# Redesigning a minibinder for a DUF1841 family protein

The target was a DUF1841 family protein from Actinomycetota.

Target sequence: MAERPDGDGAAAPSTSAEERRRFACPPARGRYQELELEYLDPADPDERRILLEAEHPELRHALRRGDDEVVGDGRPNPRLHLAMHEIVANQLWDDDPPEAWETGQRLLALGYERHEVLHMLCSVVAREVWGVLESGLESDPGRYVAALQELPESYFALAEEPDPAT

Starting binder: MSEKIERLYKFAEEMMEKGERTGNKQLYEFGKALLNLAKYLEKNYGDDDDKVRPAFLKFIAKIFR

Predicted complex (target, then binder):
Amino acid sequence: MAERPDGDGAAAPSTSAEERRRFACPPARGRYQELELEYLDPADPDERRILLEAEHPELRHALRRGDDEVVGDGRPNPRLHLAMHEIVANQLWDDDPPEAWETGQRLLALGYERHEVLHMLCSVVAREVWGVLESGLESDPGRYVAALQELPESYFALAEEPDPAT
Amino acid sequence: MSEKIERLYKFAEEMMEKGERTGNKQLYEFGKALLNLAKYLEKNYGDDDDKVRPAFLKFIAKIFR
């Protein structure tokens, strides 16, 4: 007896690969670094990175000052910020892990805006780094997927951490 | 140097090495950014292991503000 998958009554038009990829790296217009953004191919990881940089005009002052300045006061840190966005964008673009897009859709359905959803996903990447710092744990895909299930609450808990004495 | 900061250096270097080996520029740049964070934490908190956790969390939280 053949097993039928769920949703066989109709295609799932809102979750197509095209929609997922557009969420990961939407079409852009204008110029950035002498490049016409409309002609960059988001399927190319290097051009995707340029598109992601172009999405963050608020980071341009820090980027212009050079790499080392961005870690001086811890804010803004454009290279780490963009690197985390790039990791998330690649996960969404490649649908790997598939739970990244599933989580993004869940958060969108809860009413969060695209960029905040991306930051929530980035916070899980940061949690993985913290696990290494705290205990020496290696990366664990199962732990990463479980951490995605704790959104959005875990994201807001992170923002409530007290400042350390400086 | 704090054990947590040493772990961050090692993790960052592993990401950079893996990025180079697999041609994954994103992973290399992530590792490089983490290496810069490790340098910052060492310079400012390297003798005070108790401050490394709150300093890291503050740093990450400020990225998303």

All structures and binding changes here came from a computational model, and none was measured.

1. The first candidate changed the binder at E29K, I60Y and F64H, and came out far behind the start in the prediction. Binder I60 had rested on target A126, and F64 against M84, H119 and C122. No reliable pose emerged, but a bulky tyrosine and a polar histidine may have suited these largely nonpolar spots poorly.

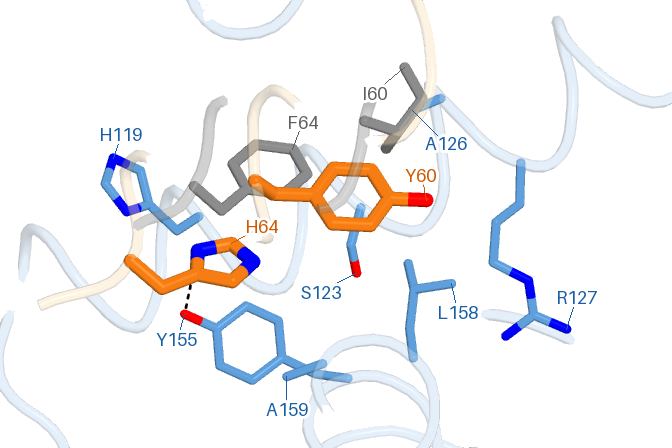
Binder changes F64H and I60Y near target H119, A126 and Y155, with old side chains gray, new ones orange and target residues blue. Dashes in these pictures mark polar contacts in a single prediction; a bond that most other predictions lack is treated as absent in the text.

2. With K4L and K25Q, predicted binding was weaker. Binder K4 had leaned on target L133, which the leucine only grazed. Q25 kept its contact with target R49 while removing a pairing of positive charges, but any relief was not enough.

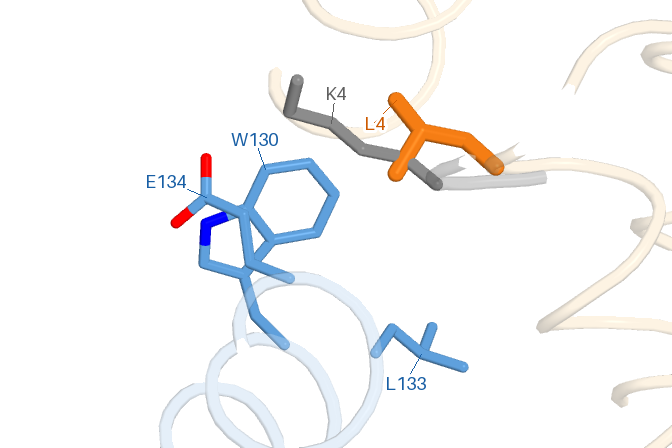
Binder change K4L beside target W130, L133 and E134.

3. R7F, L37F and F64Y had a strongly negative predicted effect, leaving no dependable pose. Binder R7, on the first helix, had hydrogen-bonded to the target backbone at L133 and E134, which a phenylalanine side chain cannot do. The other changes added bulk near target L80 and a hydroxyl at F64's site.

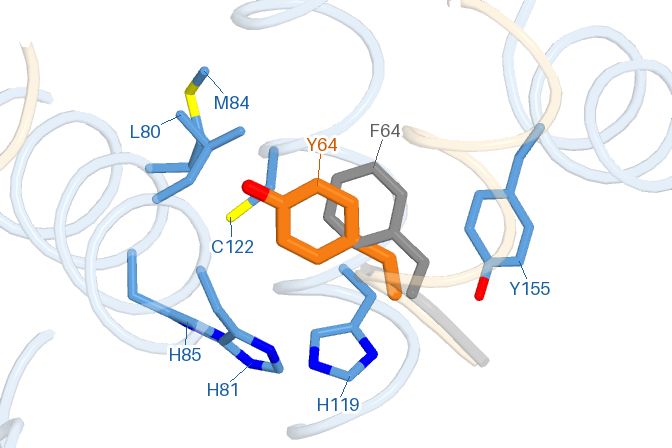
Binder change F64Y among target H81, M84, H119 and C122.

4. M15L and Y45V came out ahead in the prediction, and this candidate became the current lead. Binder position 15 had no lasting target contact before or after, and valine gave up Y45's faint touch on target A165. Binder K4 picked up target E134 while a few other contacts faded, so the interface offered no clear explanation.

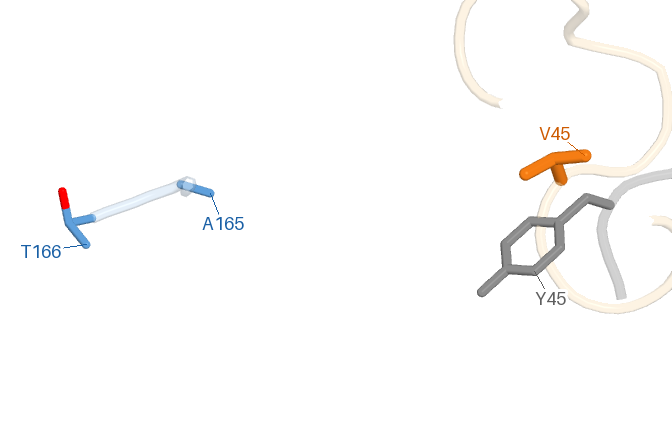
Binder change Y45V near target A165 and T166.

5. Predicted binding was much weaker with R53V and F56R. On the binder's third helix, R53 had lain against target W130, and F56 against V129 and W130. The complex could not be modelled confidently, perhaps because one contact was shortened and a charge was placed on a hydrophobic patch.

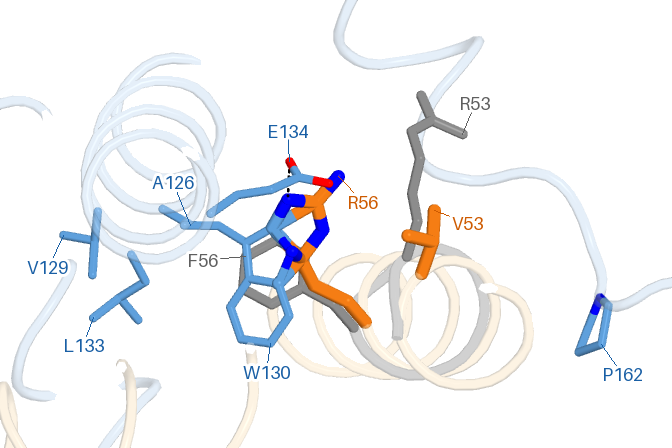
Binder changes F56R and R53V around target V129, W130 and L133.

6. F30W and K43I were expected to hurt badly. From the binder's second helix, F30 had fitted among target L80, A83, I87, V125 and V129. Tryptophan kept only I87 and V129, suggesting that the larger ring could not settle into the same space. Binder I43 merely brushed target G72.

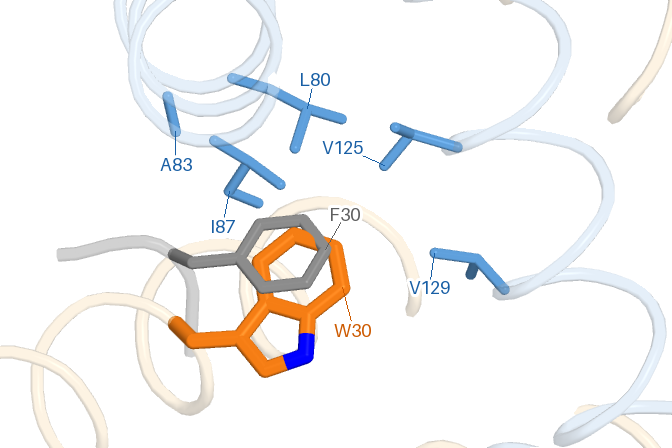
Binder change F30W among target L80, A83, I87, V125 and V129.

7. The candidate with F11M, V52I and K58Y fell behind in the prediction. Binder M11 added target V129 to its V132 contact, I52 stayed on W130, and Y58 reached D163 and P164 in a target loop. These fuller contacts did not account for the decline.

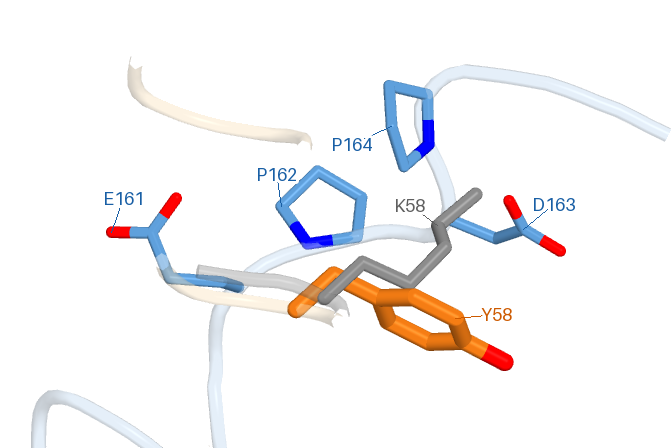
Binder change K58Y beside the target loop from E161 to P164.

8. K4W and R53W were predicted to be very harmful, and no trustworthy pose was found. Both original binder residues had touched target W130, with K4 also meeting L133 and E134. Rigid rings may have crowded an area where flexible, positive side chains suited the nearby glutamate.

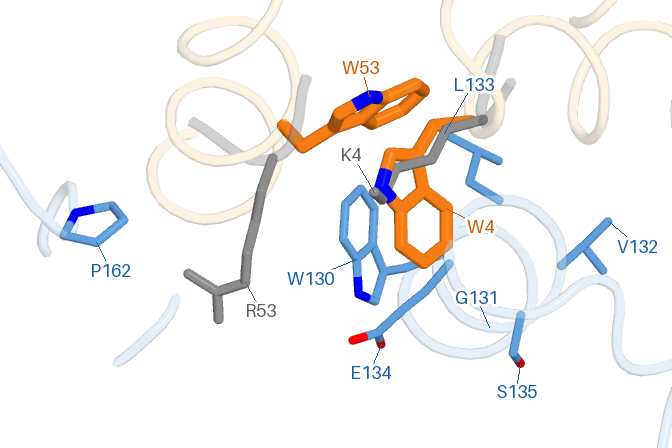
Binder changes K4W and R53W near target W130, L133 and E134, with the variant laid onto the earlier design's pose.

9. For K43F and F64N, the predicted effect was strongly negative. Binder F64 had been surrounded by target M84, H119, C122, S123, Y155 and L158, whereas the small, polar asparagine only skimmed Y155. Emptying that pocket was the likely cost, and F43 offered just a light touch on target G72.

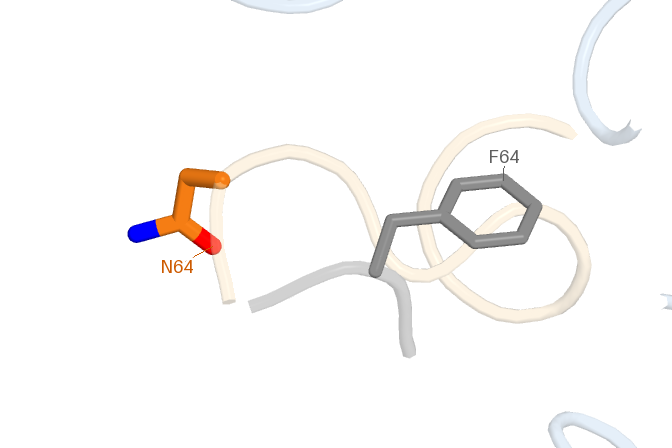
Binder change F64N, with the old binder laid onto the new pose and no target residue close enough to draw.

10. V52E, A61K and K62N left the binder far behind in the prediction, without a reliable pose. Charges replaced the small nonpolar residues beside target W130 and L158, plausibly a poor match. The shorter N62 may also have missed binder K62's hydrogen bond to the backbone of target G74.

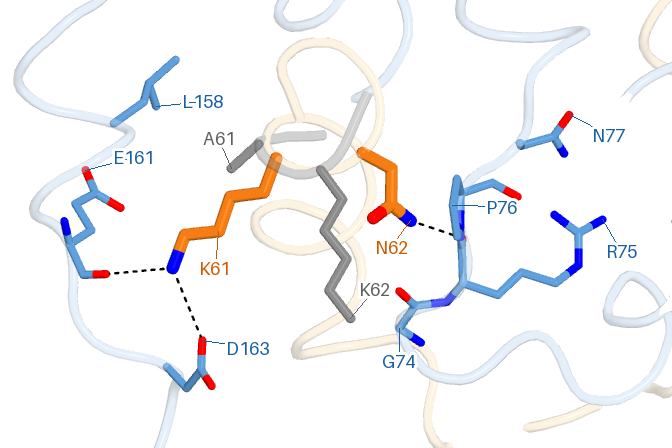
Binder changes K62N and A61K near target G74, P76 and L158.

11. Combining L41R, F56Q and F64E made predicted binding much weaker. Binder L41 had scarcely met target L133, but F56 had covered V129 and W130, and F64 had filled the M84 pocket. No pose was convincing, as might be expected when polar groups replace hydrophobic anchors.

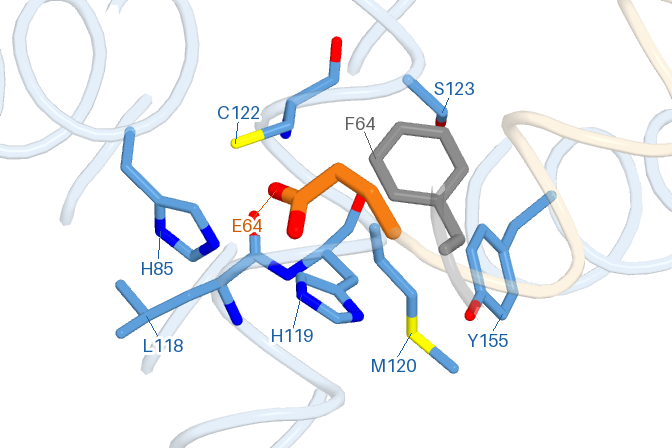
Binder change F64E near target H119, C122 and Y155, with the variant laid onto the earlier design's pose.

12. L34Q, F56M and F59E were expected to do considerable harm, and the binder's placement became uncertain. Binder L34 and F56 had shared target V129, while F59 had lain on N77 and L80. Losing both rings and adding polar groups probably eroded this hydrophobic face.

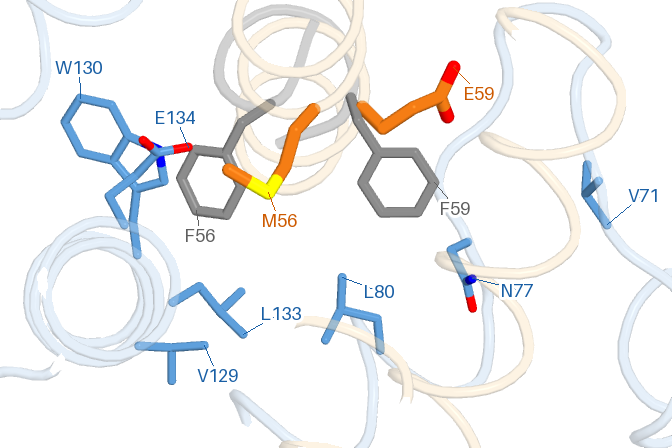
Binder changes F56M and F59E near target N77, L80, V129 and W130.

13. With A33D, F59L and K62S, the candidate came out well behind in the prediction. Binder D33 formed a salt bridge with target R79 but lost alanine's contact with L80. L59 let go of target N77, S62 traded the G74 hydrogen bond for a contact with P76, and binder F30 slipped off L80. The new charge pair apparently could not repay those losses.

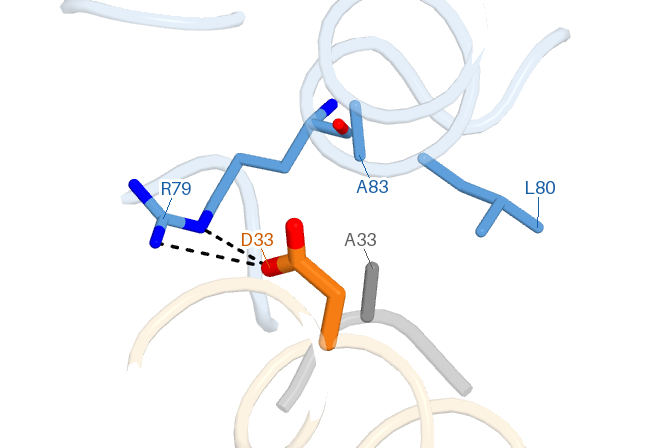
Binder change A33D beside target R79, L80 and A83.

14. The predicted effect of F59H, I60M and I63Q was negative. Binder H59 only brushed target N77 and L80, where phenylalanine had sat firmly. Q63 kept M84 and made a backbone hydrogen bond to H81, but left L80. M60 reached beyond A126 to L80 and M84, perhaps partly offsetting the more polar neighbors.

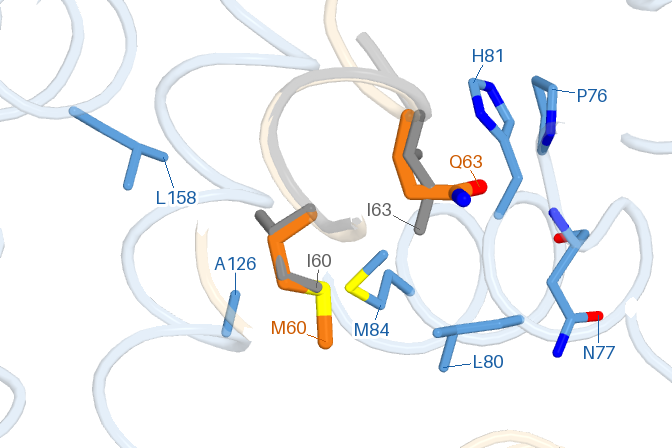
Binder changes I63Q and I60M among target L80, H81, M84 and A126.

15. F11L, L34M and F64L weakened predicted binding. Binder L11 lost target V132, and M34 shifted from V129 to L80. L64 retained most of the pocket contacts, though not L158. The setback was milder than with the earlier changes to F64, hinting that a nonpolar substitute was better tolerated.

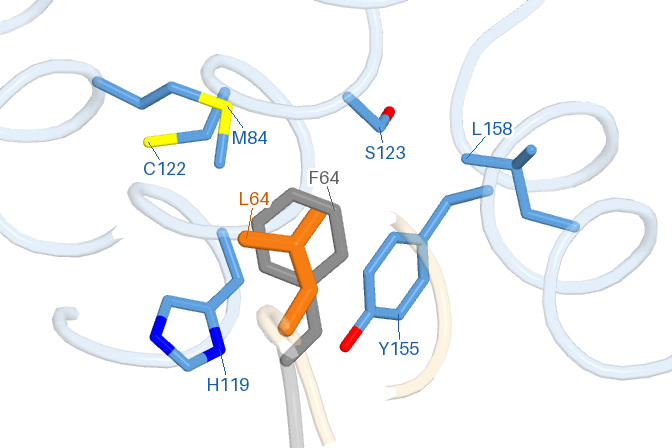
Binder change F64L among target M84, H119, C122 and Y155.

16. A33G, N36S and L57M came out far ahead in the prediction, and all were carried forward in the current lead. Binder G33 exchanged contacts with target R79 and L80 for a backbone hydrogen bond to N77, while S36 eased away from D68. M57 reached target W130, L158 and E161, where leucine had hardly touched L158. A closer approach by the second helix and a longer reach from the third may both have helped.

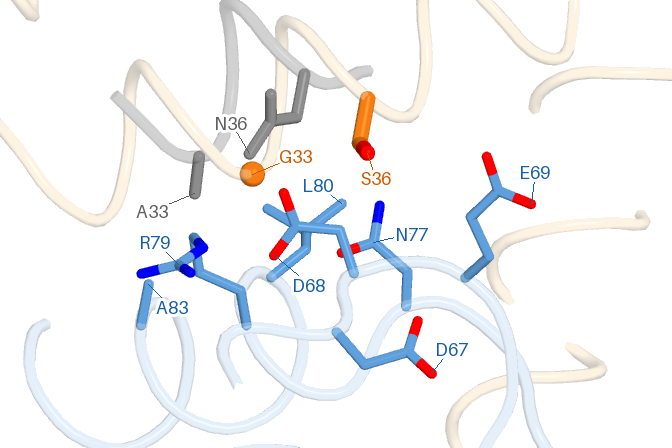
Binder changes A33G and N36S near target D68, N77 and R79.

17. V45L and F64S were predicted to be strongly harmful. Binder position 45 still just grazed target P164. S64 made a backbone hydrogen bond to target H119 but gave up the ring's packing against H81, M84, C122 and their neighbors, probably leaving the pocket underfilled.

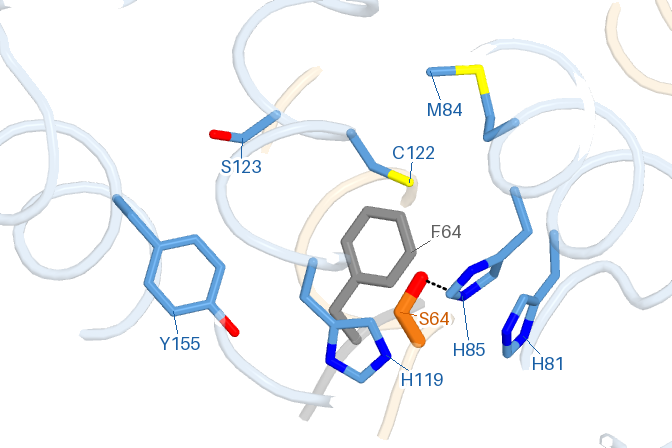
Binder change F64S among target H81, M84, H119 and Y155.

18. Predicted binding dropped sharply with P54R and K62G. Binder position 54 moved its contact from target P162 to P164, while G62 lost lysine's hold on P76, as did neighboring I63. Glycine may also have loosened the end of the binder's third helix.

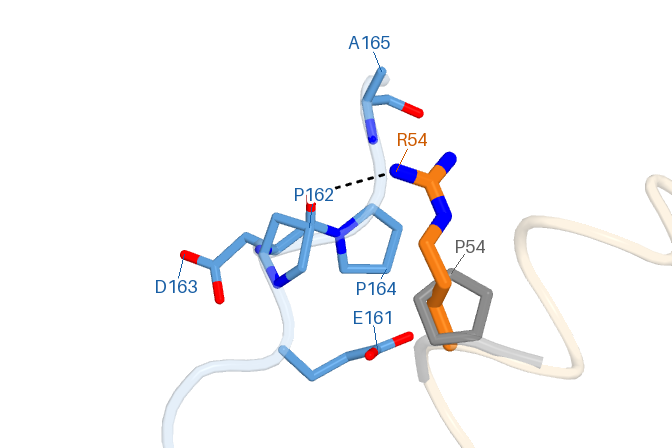
Binder change P54R beside target E161, P162 and P164.

19. G33A and R53Q had a large negative effect in the prediction. Binder A33 regained target R79 and L80 but lost the backbone hydrogen bond to N77. Q53 stayed on W130 without arginine's salt bridge to target E161, and the bridge between binder E29 and target R79 also vanished. Either change could have been responsible.

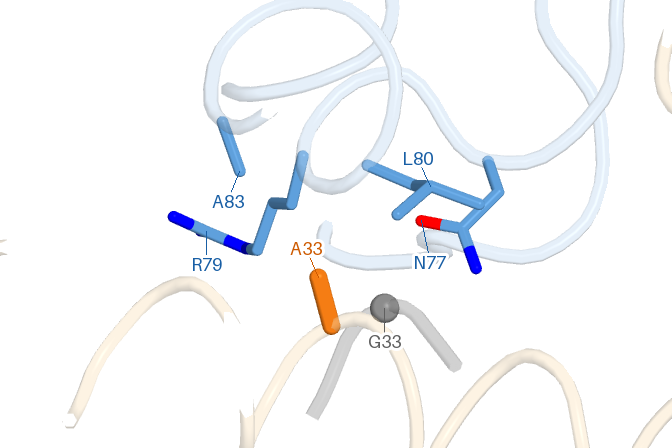
Binder change G33A near target N77, R79 and L80.

The best design overall was candidate 16, far ahead of the start in the prediction and carrying M15L, A33G, N36S, Y45V and L57M.

Final binder: MSEKIERLYKFAEELMEKGERTGNKQLYEFGKGLLSLAKYLEKNVGDDDDKVRPAFMKFIAKIFR

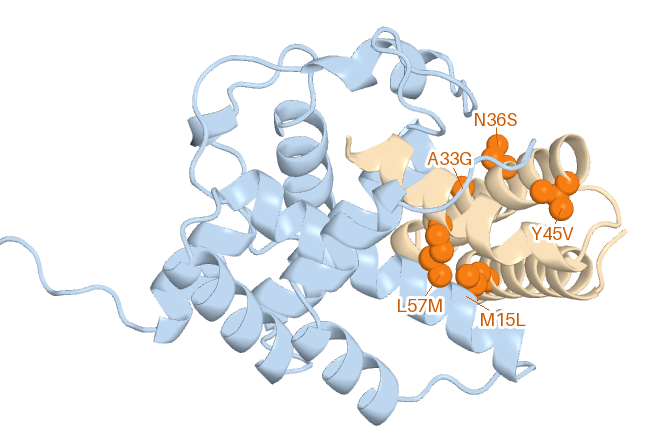
The final complex, with the target pale blue, the binder pale orange and side chains that differ from the start as orange spheres.

For this target, the predictions favored a hydrophobic binder face, though changes always came in groups and individual roles remain inferences. Its anchors were binder F30 among target L80, I87 and V129, F56 on V129 and W130, and F64 in the pocket around M84, C122 and Y155. Nonpolar L34, F59, I60 and I63 filled in around them.

At the edges, the predictions favored binder R7 hydrogen-bonding to the backbone of target L133 and E134, R53 pairing with E161, and K62 lying on P76. The best design also combined glycine at 33 and serine at 36 near target N77 with a long, flexible methionine at 57 by W130 and L158. The changes to avoid, on these predictions, were polar or charged replacements for the anchors, larger rings at 30 or 64, and trading established packing for a lone salt bridge or hydrogen bond.